# Fitting a nanobody to a YlxR family protein

Our target is a YlxR family protein from an Oscillospiraceae bacterium: MKPQRMCVVCREMKEKDQLVRVVKTKESVAIDPTLRASGRGAYVCKSAECIKNAQKRGALERSFSMKISPEIYSALEAMVSDAE

Our starting binder is this nanobody: EVQLVESGGGLVQAGGSLRLSCAASGRGVGSDPMGWFRQAPGKERTFVARITSSGGSTYYADSVKGRFTISRDNAKNTVYLQMNSLKPEDTAIYYCAALRLDPLGLYKIYWGQGTQVTVSS

Structure prediction before any mutation:
Amino acid sequence: MKPQRMCVVCREMKEKDQLVRVVKTKESVAIDPTLRASGRGAYVCKSAECIKNAQKRGALERSFSMKISPEIYSALEAMVSDAE
Amino acid sequence: EVQLVESGGGLVQAGGSLRLSCAASGRGVGSDPMGWFRQAPGKERTFVARITSSGGSTYYADSVKGRFTISRDNAKNTVYLQMNSLKPEDTAIYYCAALRLDPLGLYKIYWGQGTQVTVSS
């Protein structure tokens, strides 16, 4: 069985390559494309729809129990859309 | 380290146009997704437009769709924002942004110092 994680937005289990990891480090919340950075992680589908809904619903704020800068959500969108 | 320098801001009458430029310099420049944000006095910085690293796709905030166009010239490491049909509500400091991996492999947003755009009625 391949390892899966739950998207905090749609709450579906997905393989890690379908997800982007957001990590809470000591200093801040950051986007972790390596999936290996130290810290507590939350996963969101690599999908513009899920990322837009994450911001609308405050999914990362709930996962980390803190305010999340709007720029983090813009960065997630930019990372996902940069595939051509 | 990357440095972003915006230019092209100024005072313009409503209905007018301005073109902003953002010149990027530093190691490995020219392959980053880039965009524009703006901040009106006393308000949060908000998304305006972004463009993929190749220039293949562009994205806009609803408030500027059809009036603003983002583009890039990767040979010059420069991103542009053409702003047409300007409204007083567009008055803000406009910041260029680039999305780039830091040495730890985490994505970080790099910001310019901003350029003021003032639209008078």

The site combines a helical face of the target, from Glu71 to Met79, with the loop after it and a strand around Ile31. We number each chain sequentially, without an antibody scheme. All the structures and binding effects we discuss come from a prediction model, not from laboratory experiments.

At the start, the nanobody's CDR3 reaches both strand and helix, while its framework residues Phe37 and Trp111 rest on the helix. CDR1 and CDR2 meet the target's Asp82, and Arg50 of CDR2 forms a salt bridge with the target's Glu77.

## 1. L101D and I109R

We begin in CDR3 with L101D and I109R, and the mutant ranks far worse than the start. Leu101 originally touches the target's Pro33, and Ile109 its Glu71 and Ala75. With both charged, the model cannot place the binder reliably, perhaps because charges suit these largely nonpolar contacts poorly.

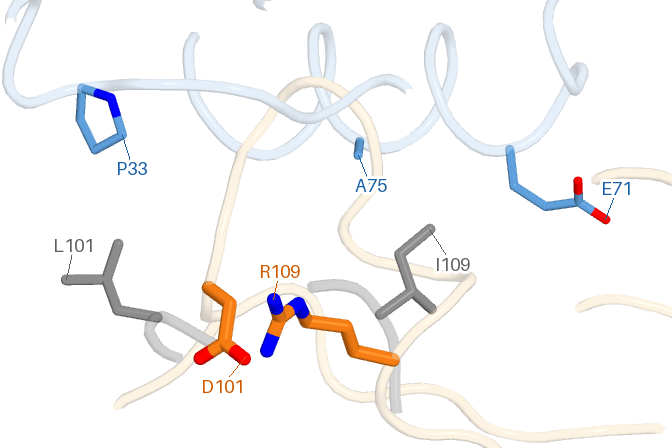
L101D and I109R, laid onto the earlier pose, with old side chains gray, new ones orange, and target Pro33, Glu71 and Ala75 blue. The close-ups each come from a single predicted structure, whose polar contacts are dashed; only those that persist from model to model count as bonds in the text.

## 2. Y107F and I109A

Y107F with I109A gives a far poorer predicted binder. Tyr107 pairs its backbone with the target's Ile31 and lies against Ile31, Pro33 and Met79. The mutant drops that hydroxyl, shortens Ile109 and has no dependable pose. Either loss could be responsible.

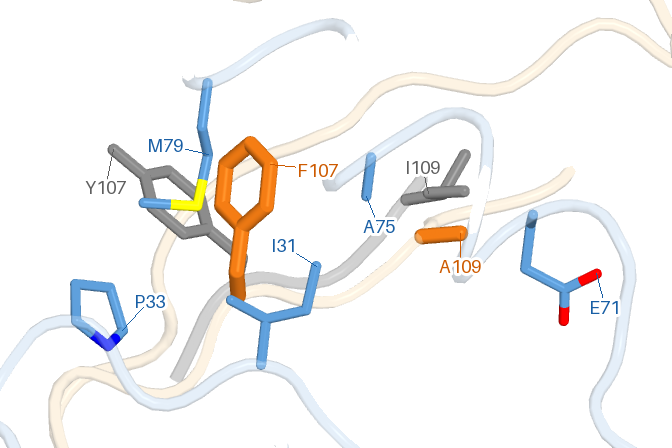
Y107F and I109A near target Ile31, Pro33, Glu71, Ala75 and Met79.

## 3. P33M

In CDR1, P33M is inferior by the score. The binder's proline touches the target's Asp82, whereas methionine only grazes Ala78 and Met79. The pose shifts, bringing framework Phe47 onto the helix. Arg50 gains a hydrogen bond to the target's Val80 backbone but loses its bonds to Glu77 and Ser81, apparently a poor trade here.

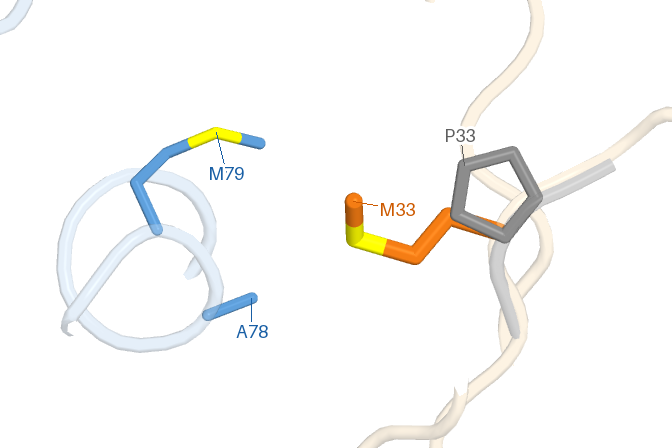
P33M near target Ala78 and Met79, with the old binder laid onto the new pose.

## 4. K108D

The CDR3 mutation K108D ranks far worse, and the pose becomes uncertain. Lys108 has no steady target contact, so contacts offer no explanation. Possibly the added negative charge is unwelcome near a site with several acidic residues.

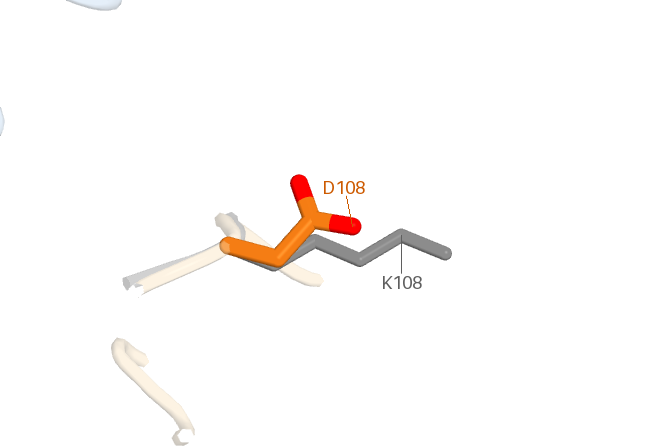
K108D, with no target residue close enough to draw.

## 5. G56K and I109H

Combine G56K with I109H, and the ranking is about level. Position 56 in CDR2 makes no lasting contact either way. His109 keeps the target's Ala75 and trades Glu71 for Ser74, while framework Arg45 gains a salt bridge to Glu71. We keep the starting design.

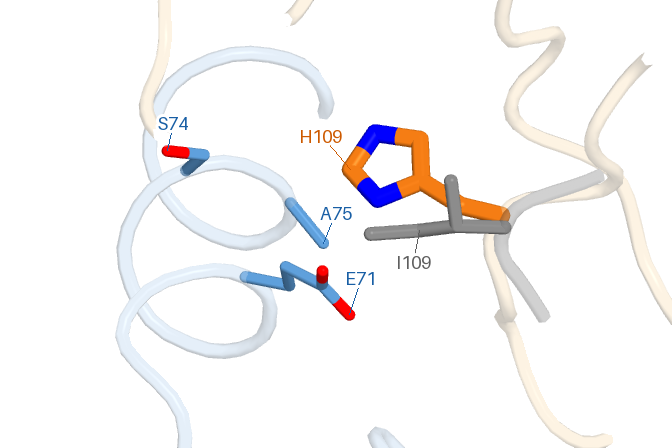
I109H beside target Glu71, Ser74 and Ala75.

## 6. Y107L

Y107L alone makes a much poorer predicted binder, with no trustworthy pose. Leucine could in principle keep the backbone bond to the target's Ile31, so we infer that the tyrosine side chain matters, probably by spanning Ile31, Pro33 and Met79.

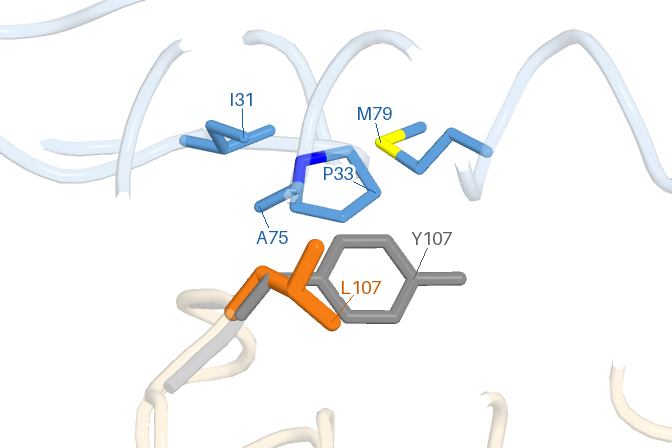
Y107L among target Ile31, Pro33, Ala75 and Met79.

## 7. S53G and L99F

With S53G and L99F, the mutant is superior by the score and becomes the running best. In CDR2, Gly53 keeps the backbone hydrogen bond to the target's Asp82 but loses serine's side-chain bond. In CDR3, Leu99 meets the target's Ala75 and Met79, while Phe99 covers Ala75 and Ala78. Small alanines plausibly leave room for a ring, though we cannot credit either mutation alone. Tyr107 also gains contact with Ala75, and Arg45 bridges to Glu71.

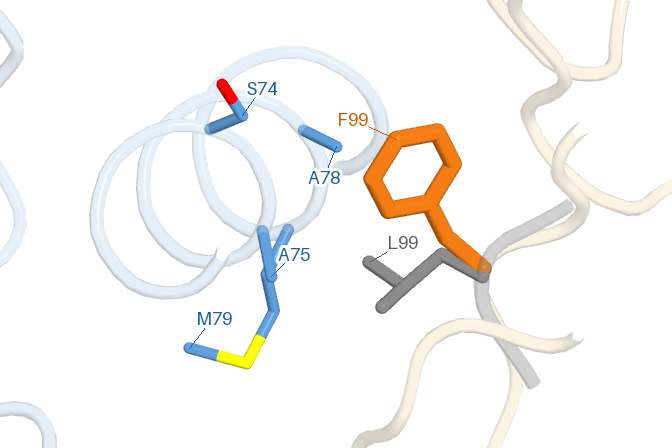
L99F beside target Ser74, Ala75, Ala78 and Met79.

## 8. R100E

Next in CDR3 comes R100E, which ranks far below the running best and leaves the pose unresolved. Like Lys108, Arg100 has no steady target contact. Charge reversal may again be the trouble, but the contacts cannot tell us.

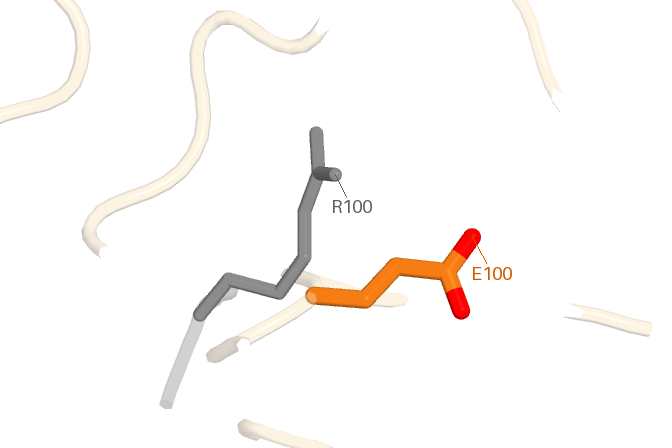
R100E, with no target residue within drawing range.

## 9. P33I

P33I yields a better predicted binder, and we carry it forward. Isoleucine gives up proline's contact with the target's Asp82 and only brushes Met79, but the pose moves. Framework Phe37 gains Ala75, while Phe47 meets Glu77 and makes a backbone hydrogen bond to Ser74. Bonds from Arg50 to Ser81 and Gly53 to Asp82 disappear.

The benefit probably lies in this reseating on the helix. Methionine also shifts the pose yet ranks worse, so side-chain shape or the two intervening mutations may matter.

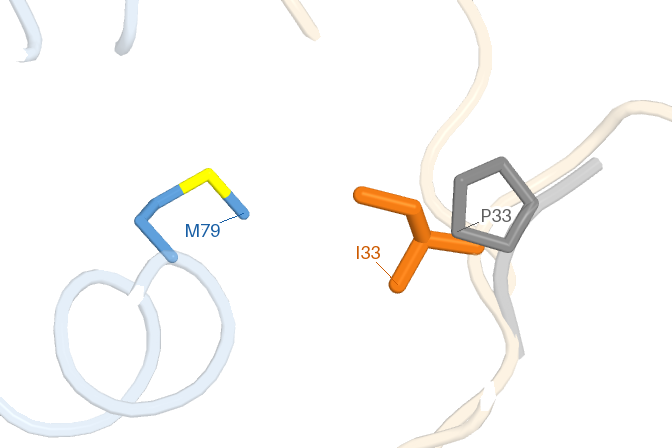
P33I near target Met79, with the old binder laid onto the new pose.

## 10. R50S and Y107R

The pair R50S and Y107R is far inferior by the score. Ser50 still bonds to the target's Ala78 backbone but exchanges Val80 for Ser81. Arg107 keeps the backbone pairing with Ile31 but loses Met79. Framework contacts with Pro70, Ser74 and Ala75 also go, suggesting that strand pairing alone cannot hold this pose.

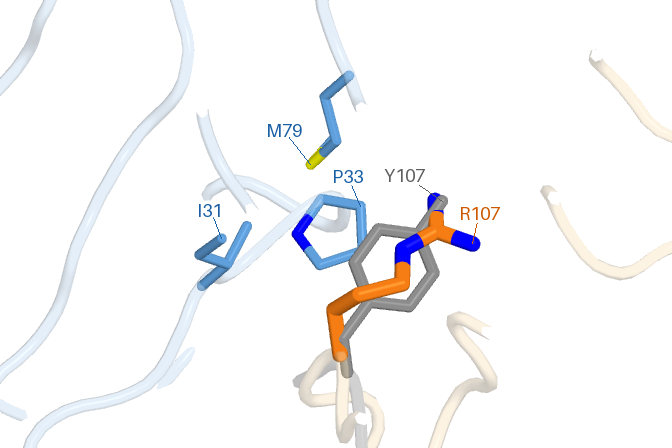
Y107R beside target Ile31, Pro33 and Met79.

## 11. G105A and L106M

G105A plus L106M, both in CDR3, ranks much worse, without a reliable pose. Gly105 skims the target from Ile31 to Thr34, and Leu106 nestles among Val23, Ala30, Asp32 and Ala37. An added methyl might crowd the loop, or methionine might fit less snugly than branched leucine.

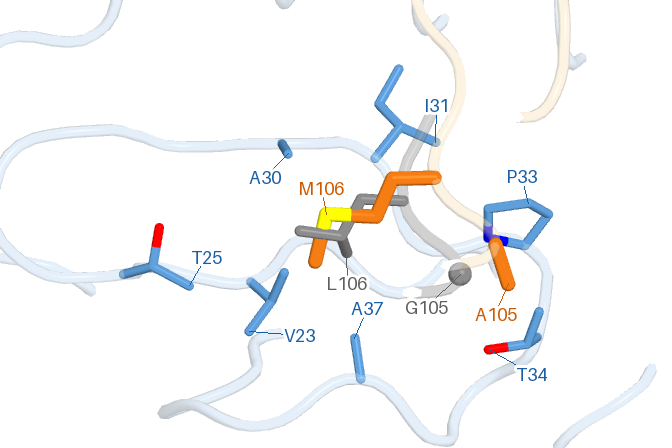
G105A and L106M near target Val23, Ala30, Ile31, Pro33, Thr34 and Ala37.

## 12. Y59I and F99L

Y59I together with F99L is a far poorer predicted binder. In CDR2, tyrosine touches the target's Val80, whereas isoleucine touches Ser81. Leu99 retains Ala75 and Met79 but misses Ala78. Ile109 gains helix contacts as several framework contacts vanish, so the two rings may help seat the binder.

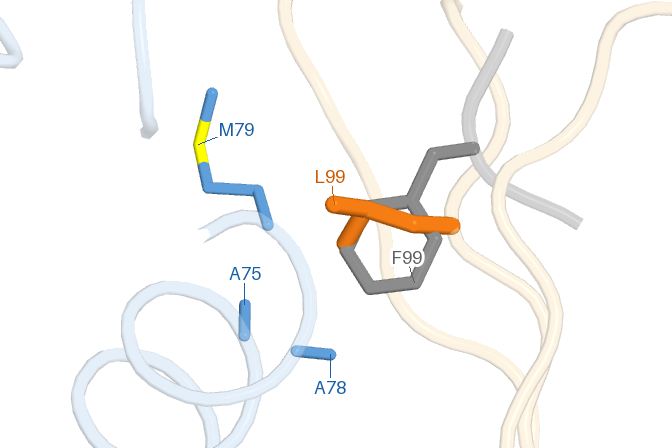
F99L beside target Ala75, Ala78 and Met79.

## 13. T52S

Now take T52S in CDR2: it ranks far worse, and the placement becomes doubtful. Only a methyl is removed, from a residue without steady target contact in the running best. The interface contacts do not explain this one.

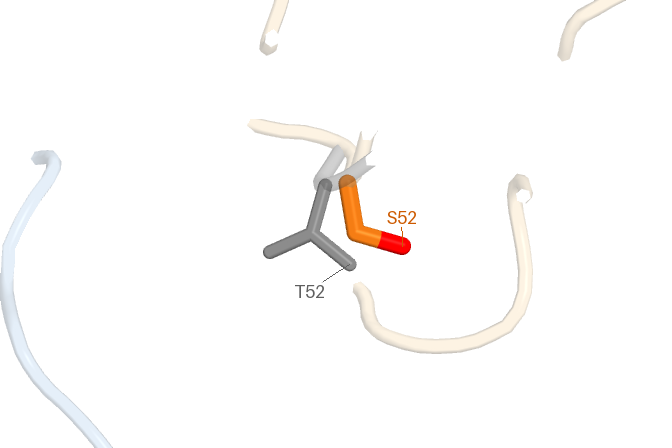
T52S laid onto the earlier pose, with no target residue near enough to show.

## 14. Y59E and F99L

Pairing Y59E with F99L is greatly inferior by the score, and no convincing pose emerges. The rings against the target's Val80 and Ala78 are both gone, and a charge beside nonpolar Val80 could add to the cost. We still cannot separate the two positions.

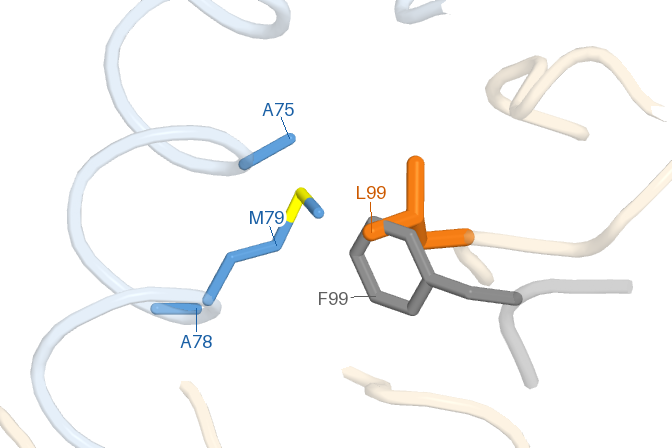
F99L near target Ala75, Ala78 and Met79.

## 15. L106M and I109V

L106M with I109V makes a much poorer predicted binder that the model cannot position confidently. Ile109 now only grazes the target's Ala75, while Leu106 is well surrounded by the strand region. That casts suspicion on methionine, although it is never tested alone.

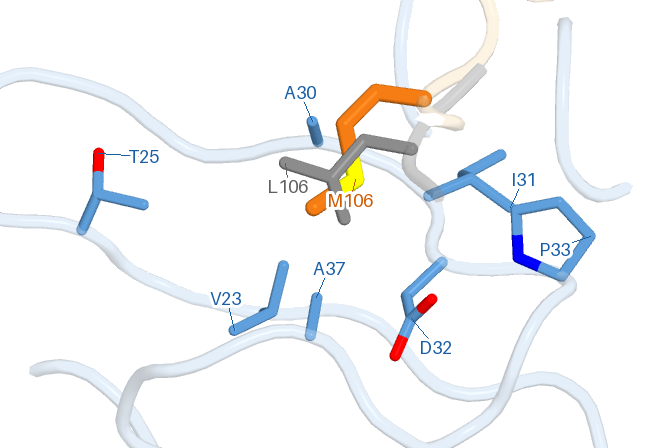
L106M among target Val23, Ala30, Asp32 and Ala37.

## 16. S57H and L101V

The mutant carrying S57H and L101V ranks far worse. In CDR2, His57 loses serine's light touch on the target's Asp82, and the shorter Val101 scarcely reaches Pro33. The pose shifts, and Phe37 and Phe47 lose the helix contacts gained with P33I, which may explain the decline.

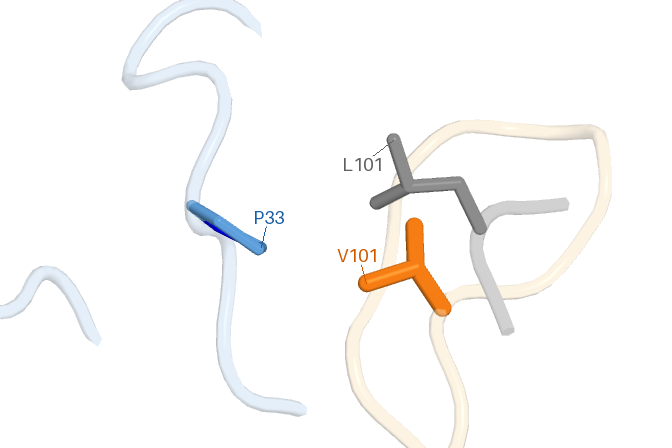
L101V beside target Pro33.

## What this target wants

The best design carries P33I, S53G and L99F and ranks far better than the start, with a moderately confident predicted interface: EVQLVESGGGLVQAGGSLRLSCAASGRGVGSDIMGWFRQAPGKERTFVARITGSGGSTYYADSVKGRFTISRDNAKNTVYLQMNSLKPEDTAIYYCAAFRLDPLGLYKIYWGQGTQVTVSS

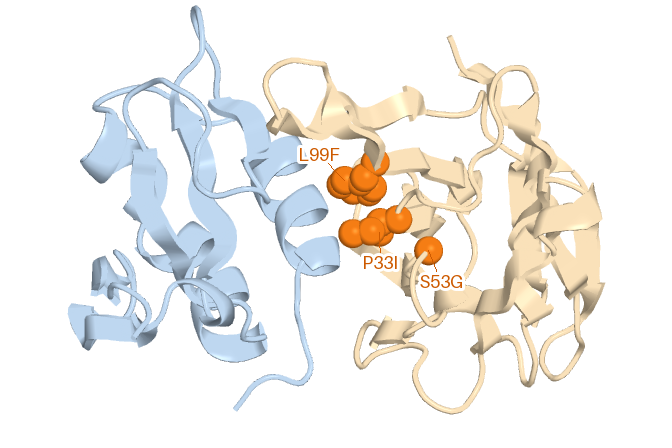
The final complex, with the target pale blue, the binder pale orange and side chains that differ from the start as orange spheres.

The predictions favor aromatic side chains along the target's helix. The binder's Phe99 covers Ala75, Ala78 and Met79, flanked by framework Phe37, Phe47 and Trp111, while Tyr59 meets Val80 just beyond. Ile33 seems to help indirectly, through the pose.

At the target's strand, they favor Tyr107, pairing with Ile31 and reaching Met79, alongside nonpolar Leu101 and Leu106 and a small Gly105. Polar anchors complete the fit: the binder's Arg50 bonds to the backbone of Ala78 and Val80, and its Asp62 bridges to Lys52.

The predictions argue against leucine at binder position 107, acidic replacements for Arg100 or Lys108, and serine for Thr52. Less certainly, since these mutations come in pairs, they discourage methionine at 106, a short or charged residue at 101, and removing the rings at 59 and 99.